The target is Ribosomal protein S18 acetylase RimI-like enzyme.

Target sequence: MNNATRAKASAVSIRPATVDDAPLLMNAIVGLAEHIGEADGVACTEADLRQFGFGDNPAYEAVIAEADQEFVGMCLFFPIFSTWYGRPGVFVQDLYVDQHFRSLGIGELLLRHVARLSREKGGVYMRLAVDEHNERAHPFYTGLGFAWTHDQRSYIAGGRTFAALCEAIGERT

Starting minibinder sequence: FSGKAETMKEYKEYAFEQLPTVNAKDITEIEHVLLTDRDTGDEYYDFYFLMKDGVVHYVRVYQN

Every structure and binding outcome here is computed, and none has been measured.

Trial 1: what is the predicted binding outcome of the binder substitution V59->Q?

Result: a reduction. V59, on the binder's third strand, only grazes target S10 and A11. With glutamine, the complex cannot be modelled reliably. Valine's branched side chain favors strands, so it may matter more for the binder's shape than for direct contact.

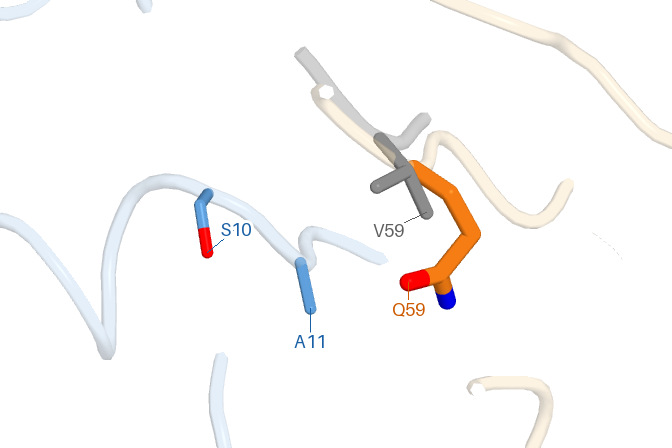
V59->Q, with the old side chain in gray, the new one in orange and target S10 and A11 in blue. Throughout, dashed lines are the polar contacts of just the one model drawn; the discussion ignores those that don't recur across predictions.

Trial 2: is Y58->M predicted to enhance affinity, reduce it or leave it alone?

Result: strongly affinity-reducing. Y58, also on the third strand, pairs its backbone with target V12, rests against target I14, L109 and H113, and hydrogen-bonds to that histidine. The methionine variant has no dependable placement, suggesting that a flexible chain cannot replace the ring and its hydroxyl.

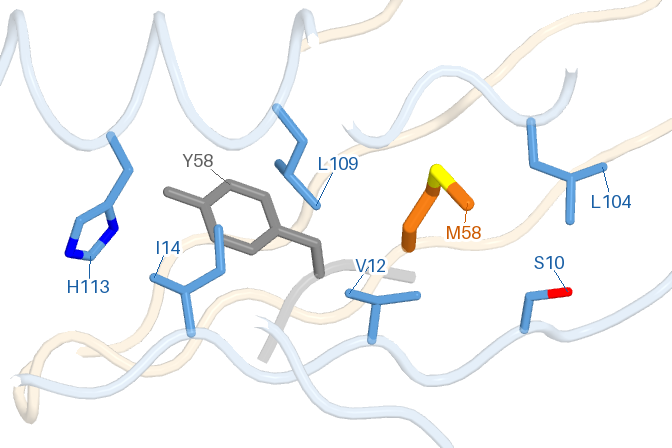
Y58->M among target V12, I14, L109 and H113.

Trial 3: does Y58->F compromise predicted binding?

Result: yes, it does. Phenylalanine keeps the ring but lacks the hydroxyl, and the binder's placement becomes uncertain. The likely inference is that the hydrogen bond to target H113 matters.

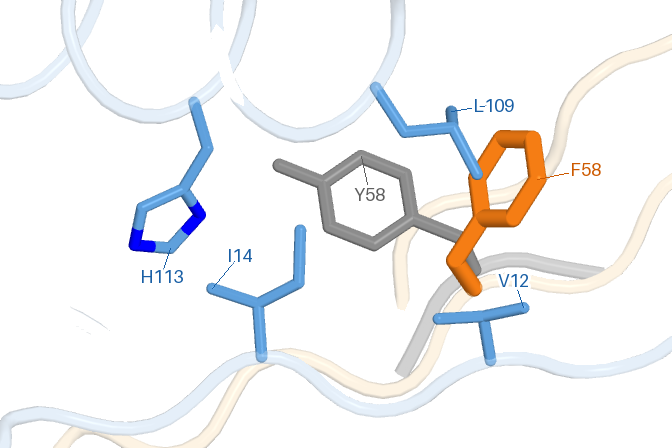
Y58->F, laid onto the earlier design's pose, with target V12, I14, L109 and H113.

Trial 4: what happens to modelled binding with E31->W?

Result: it falls. E31, on the binder's first strand, forms a salt bridge with target R116. Bulky, neutral tryptophan cannot supply that charge pairing, which may be why no convincing complex emerges.

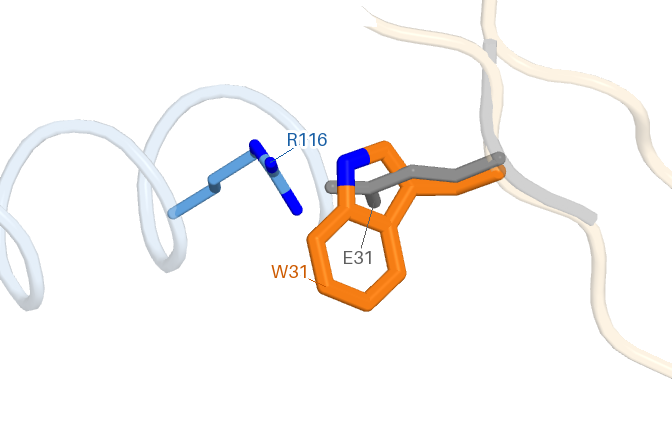
E31->W beside target R116.

Trial 5: how should Y48->M be categorised for predicted affinity?

Result: affinity-enhancing. On the binder's second strand, tyrosine hydrogen-bonds to target R112, whereas methionine lies against target R116. Arginine has a hydrocarbon stem beneath its charged tip, which may suit a flexible nonpolar neighbour. This variant becomes the current lead.

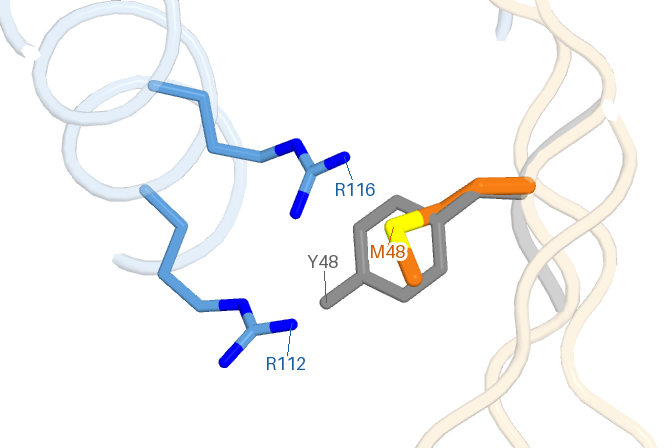
Y48->M with target R112 and R116.

Trial 6: does D46->L weaken the current lead's predicted binding?

Result: no, it strengthens it. Second-strand D46 forms a salt bridge with target R112 in the starting design, but in the current lead it only brushes target L109 and R112. Leucine settles against L109, plausibly a better match for that greasy side chain, and binder R38 gains contact with target G143. The substitution is kept.

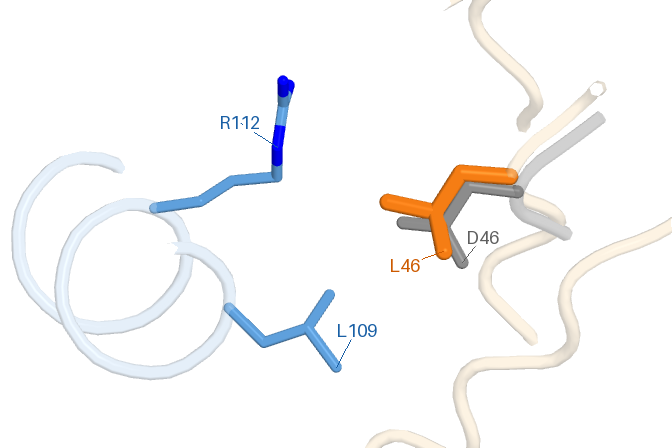
D46->L with target L109 and R112.

Trial 7: what is the computed effect of Y58->N on binding?

Result: a reduction. Asparagine keeps the backbone pairing with target V12, adds a hydrogen bond to that backbone and still touches target L109, but loses target I14 and H113. Binder R38 gains contacts with target P139 and F140, apparently too little to offset the missing tyrosine.

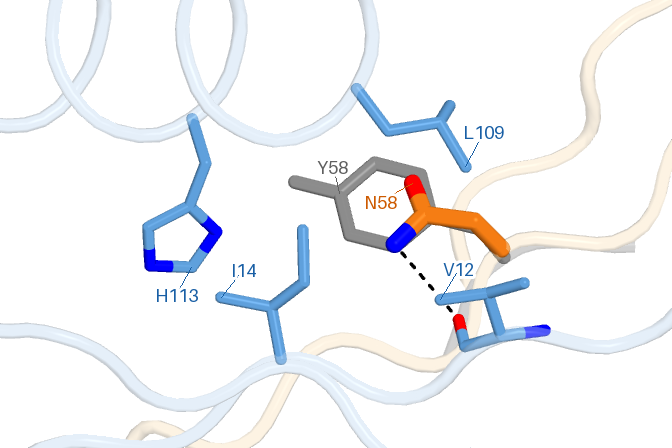
Y58->N among target V12, I14, L109 and H113.

Trial 8: is A5->P expected to raise, lower or preserve affinity?

Result: it raises it. Neither residue makes lasting contact with the target from this binder loop, so contacts do not explain the gain. Proline might help by stiffening the loop. It joins M48 and L46 in the current lead.

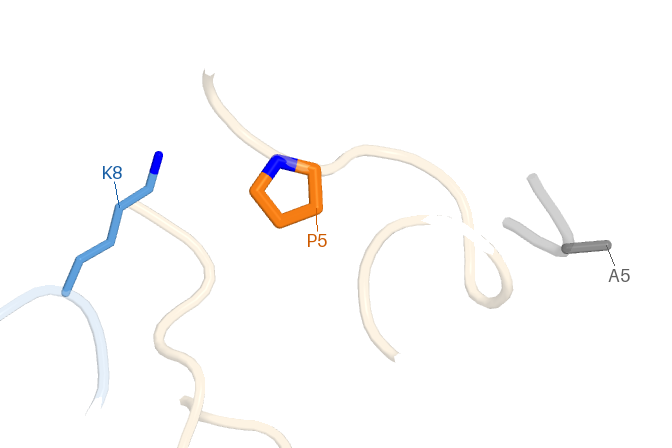
A5->P, with the old binder laid onto the new pose and target K8 drawn.

Trial 9: does the reversal L46->D compromise modelled binding?

Result: yes, it is compromised. In the current lead, leucine lies against both target L109 and R112. Aspartate trades that packing for a salt bridge with R112, while binder R60 loses its hydrogen bond to the backbone of target L104. Nonpolar packing seems worth more here than charge pairing, and leucine stays.

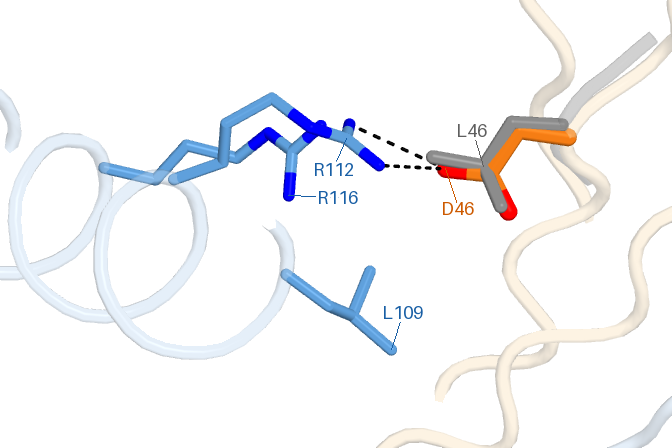
L46->D with target L109, R112 and R116.

Trial 10: what is the predicted binding outcome of S2->N/R60->K?

Result: an improvement. On the third strand, lysine preserves arginine's hydrogen bonds to the backbones of target S10 and L104. In the binder's opening loop, N2 just grazes target R6, where serine had no stable contact, and binder G3 gains a backbone pairing with target A7. Both substitutions are carried forward, though neither can be credited alone.

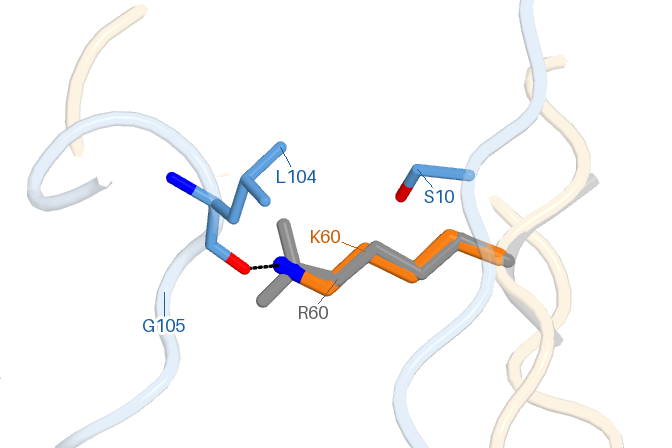
R60->K with target S10, L104 and G105.

Trial 11: does Y14->W count as enhancing, reducing or neutral for computed affinity?

Result: affinity-reducing. From the binder's first helix, Y14 rests on target A7 and hydrogen-bonds to its backbone. Tryptophan holds no lasting contact. Binder G3 and Y62 also lose their backbone pairings with target A7 and K8, and binder K4 leaves target T5, suggesting that tyrosine helps hold this target loop in place.

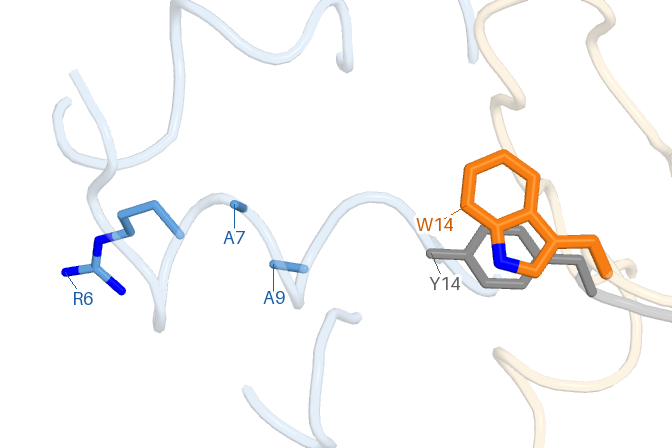
Y14->W beside target R6, A7 and A9.

Trial 12: is predicted binding compromised by Y14->M?

Result: yes, severely. Methionine also fails to engage the target, and the same contacts from binder G3, K4 and Y62 disappear. Neither a larger ring nor a flexible nonpolar chain seems able to reproduce tyrosine's fit and hydrogen bond.

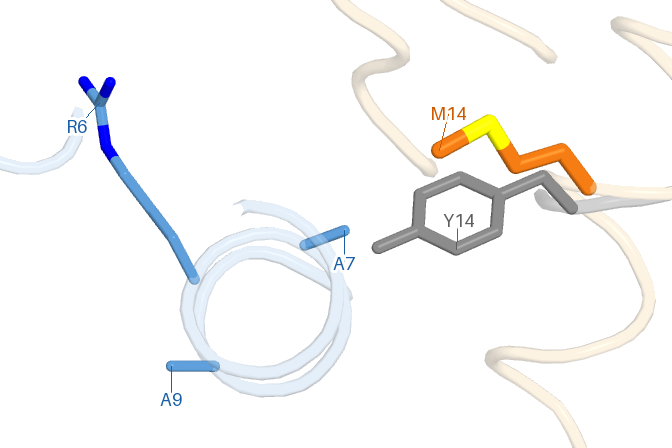
Y14->M beside target R6, A7 and A9.

Trial 13: what does L19->F do to modelled binding?

Result: it reduces it. L19, in a binder loop, sits at the edge of contact with target A11. Phenylalanine presses against that alanine, and binder V55 gains contact with target R15. These added contacts do not explain the decline.

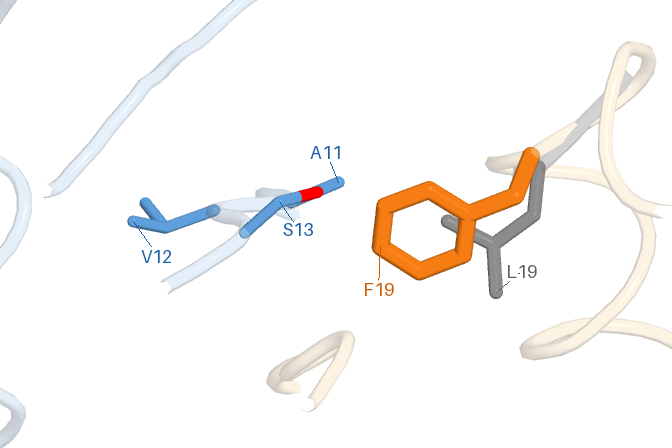
L19->F with target A11, V12 and S13.

Trial 14: how is R38->A/V56->Y categorised for predicted affinity?

Result: strongly affinity-reducing. From a binder loop, R38 hydrogen-bonds to the backbone of target G143 and lies against target G143 and L144. Alanine loses all of this. On the third strand, Y56 keeps valine's backbone pairing with target I14 and its packing against target H113. Elsewhere, binder L35 replaces L46 against target R112, and binder V55 meets target R15. Losing the arginine is a plausible cause, but the two substitutions are not tested separately.

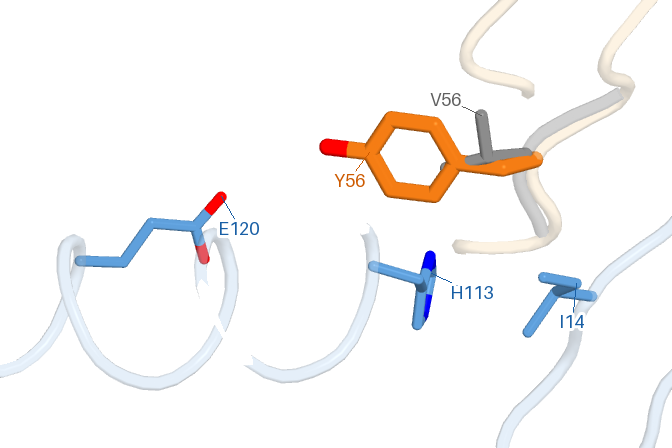
V56->Y with target I14, H113 and E120.

Trial 15: does Y14->L/K60->R compromise computed binding?

Result: yes, by a large margin. Leucine gives up tyrosine's hold on target A7, and binder G3, K4 and Q18 lose their contacts with target A7, T5 and A9. Arginine keeps lysine's hydrogen bonds and adds one to the backbone of target A9. The other Y14 substitutions point to leucine as the likelier cause, although this pair cannot prove it.

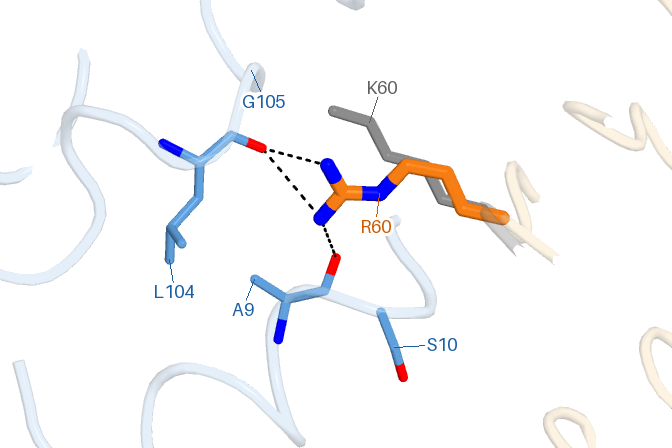
K60->R with target A9, S10, L104 and G105.

Trial 16: what is the expected binding outcome of V55->T?

Result: no meaningful shift. Third-strand V55 only skims target S13, I14 and R15, while threonine rests against R15. The two side chains have similar branched shapes, which may explain the tolerance. The current lead keeps valine.

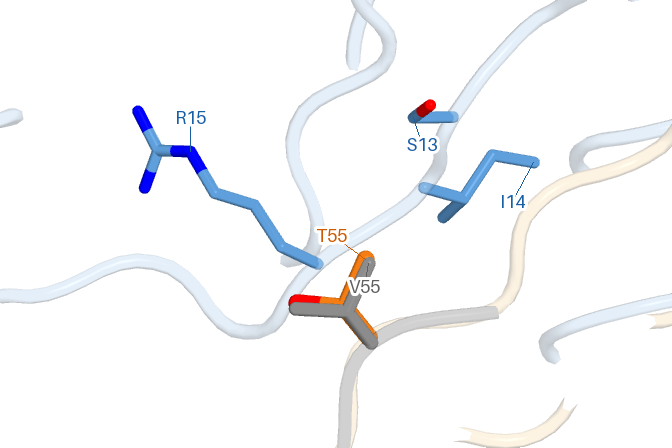
V55->T with target S13, I14 and R15.

Trial 17: is V56->N predicted to be affinity-enhancing, affinity-reducing or neutral?

Result: affinity-reducing. Asparagine retains the backbone pairing with target I14 and the contact with target H113, and binder V55 gains contact with target R15. The contacts offer no clear explanation, though asparagine is more polar than valine and generally less comfortable in a strand.

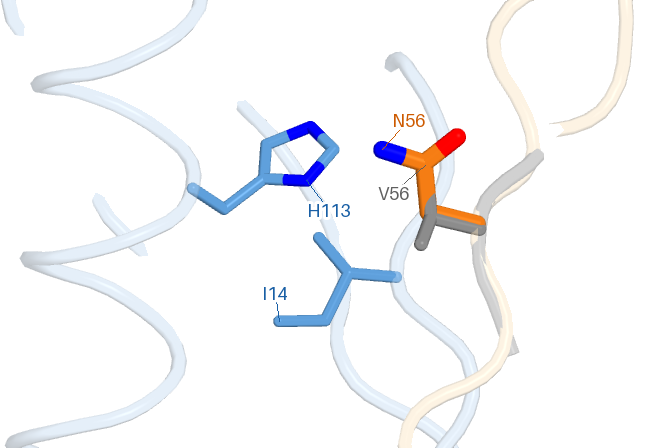
V56->N with target I14 and H113.

The best design overall comes from trial 10 and carries S2->N/A5->P/D46->L/Y48->M/R60->K. It is predicted to bind far better than the start, with a confidently modelled interface.

Final sequence: FNGKPETMKEYKEYAFEQLPTVNAKDITEIEHVLLTDRDTGDEYYLFMFLMKDGVVHYVKVYQN

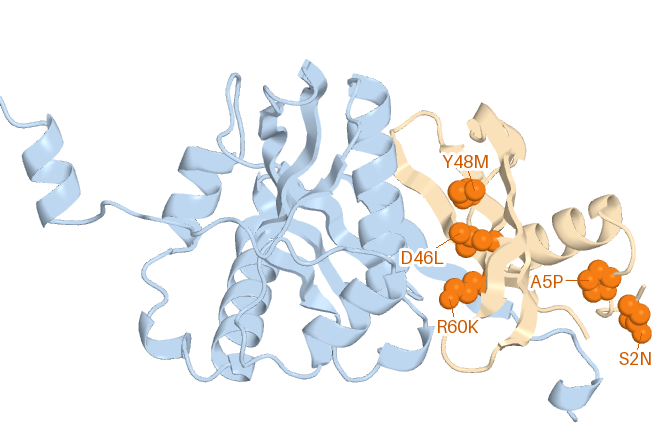
The final complex, with the target in pale blue, the binder in pale orange and side chains that differ from the start as orange spheres.

So what does this target want? The predictions favor a binder strand whose positions 56, 58, 60 and 62 pair backbone to backbone with target I14, V12, S10 and K8. Two binder tyrosines outperform every replacement tried: Y58, reaching target I14, L109 and H113, and Y14, holding the target loop at A7. Each combines ring packing with a hydrogen bond.

Against the target helix, the predictions favor nonpolar leucine and methionine at binder positions 46 and 48, with an acidic E31 to meet target R116. They prefer valine at binder positions 56 and 59, while 55 also accepts threonine. Binder P5 helps without steady contact, and the support for binder N2, R38 and K60 comes from paired substitutions.

The changes to avoid are replacing either key tyrosine, putting polar amides at binder positions 56 or 59, and adding aromatic bulk at 19 or 31. An extra contact or salt bridge does not by itself mean better predicted binding.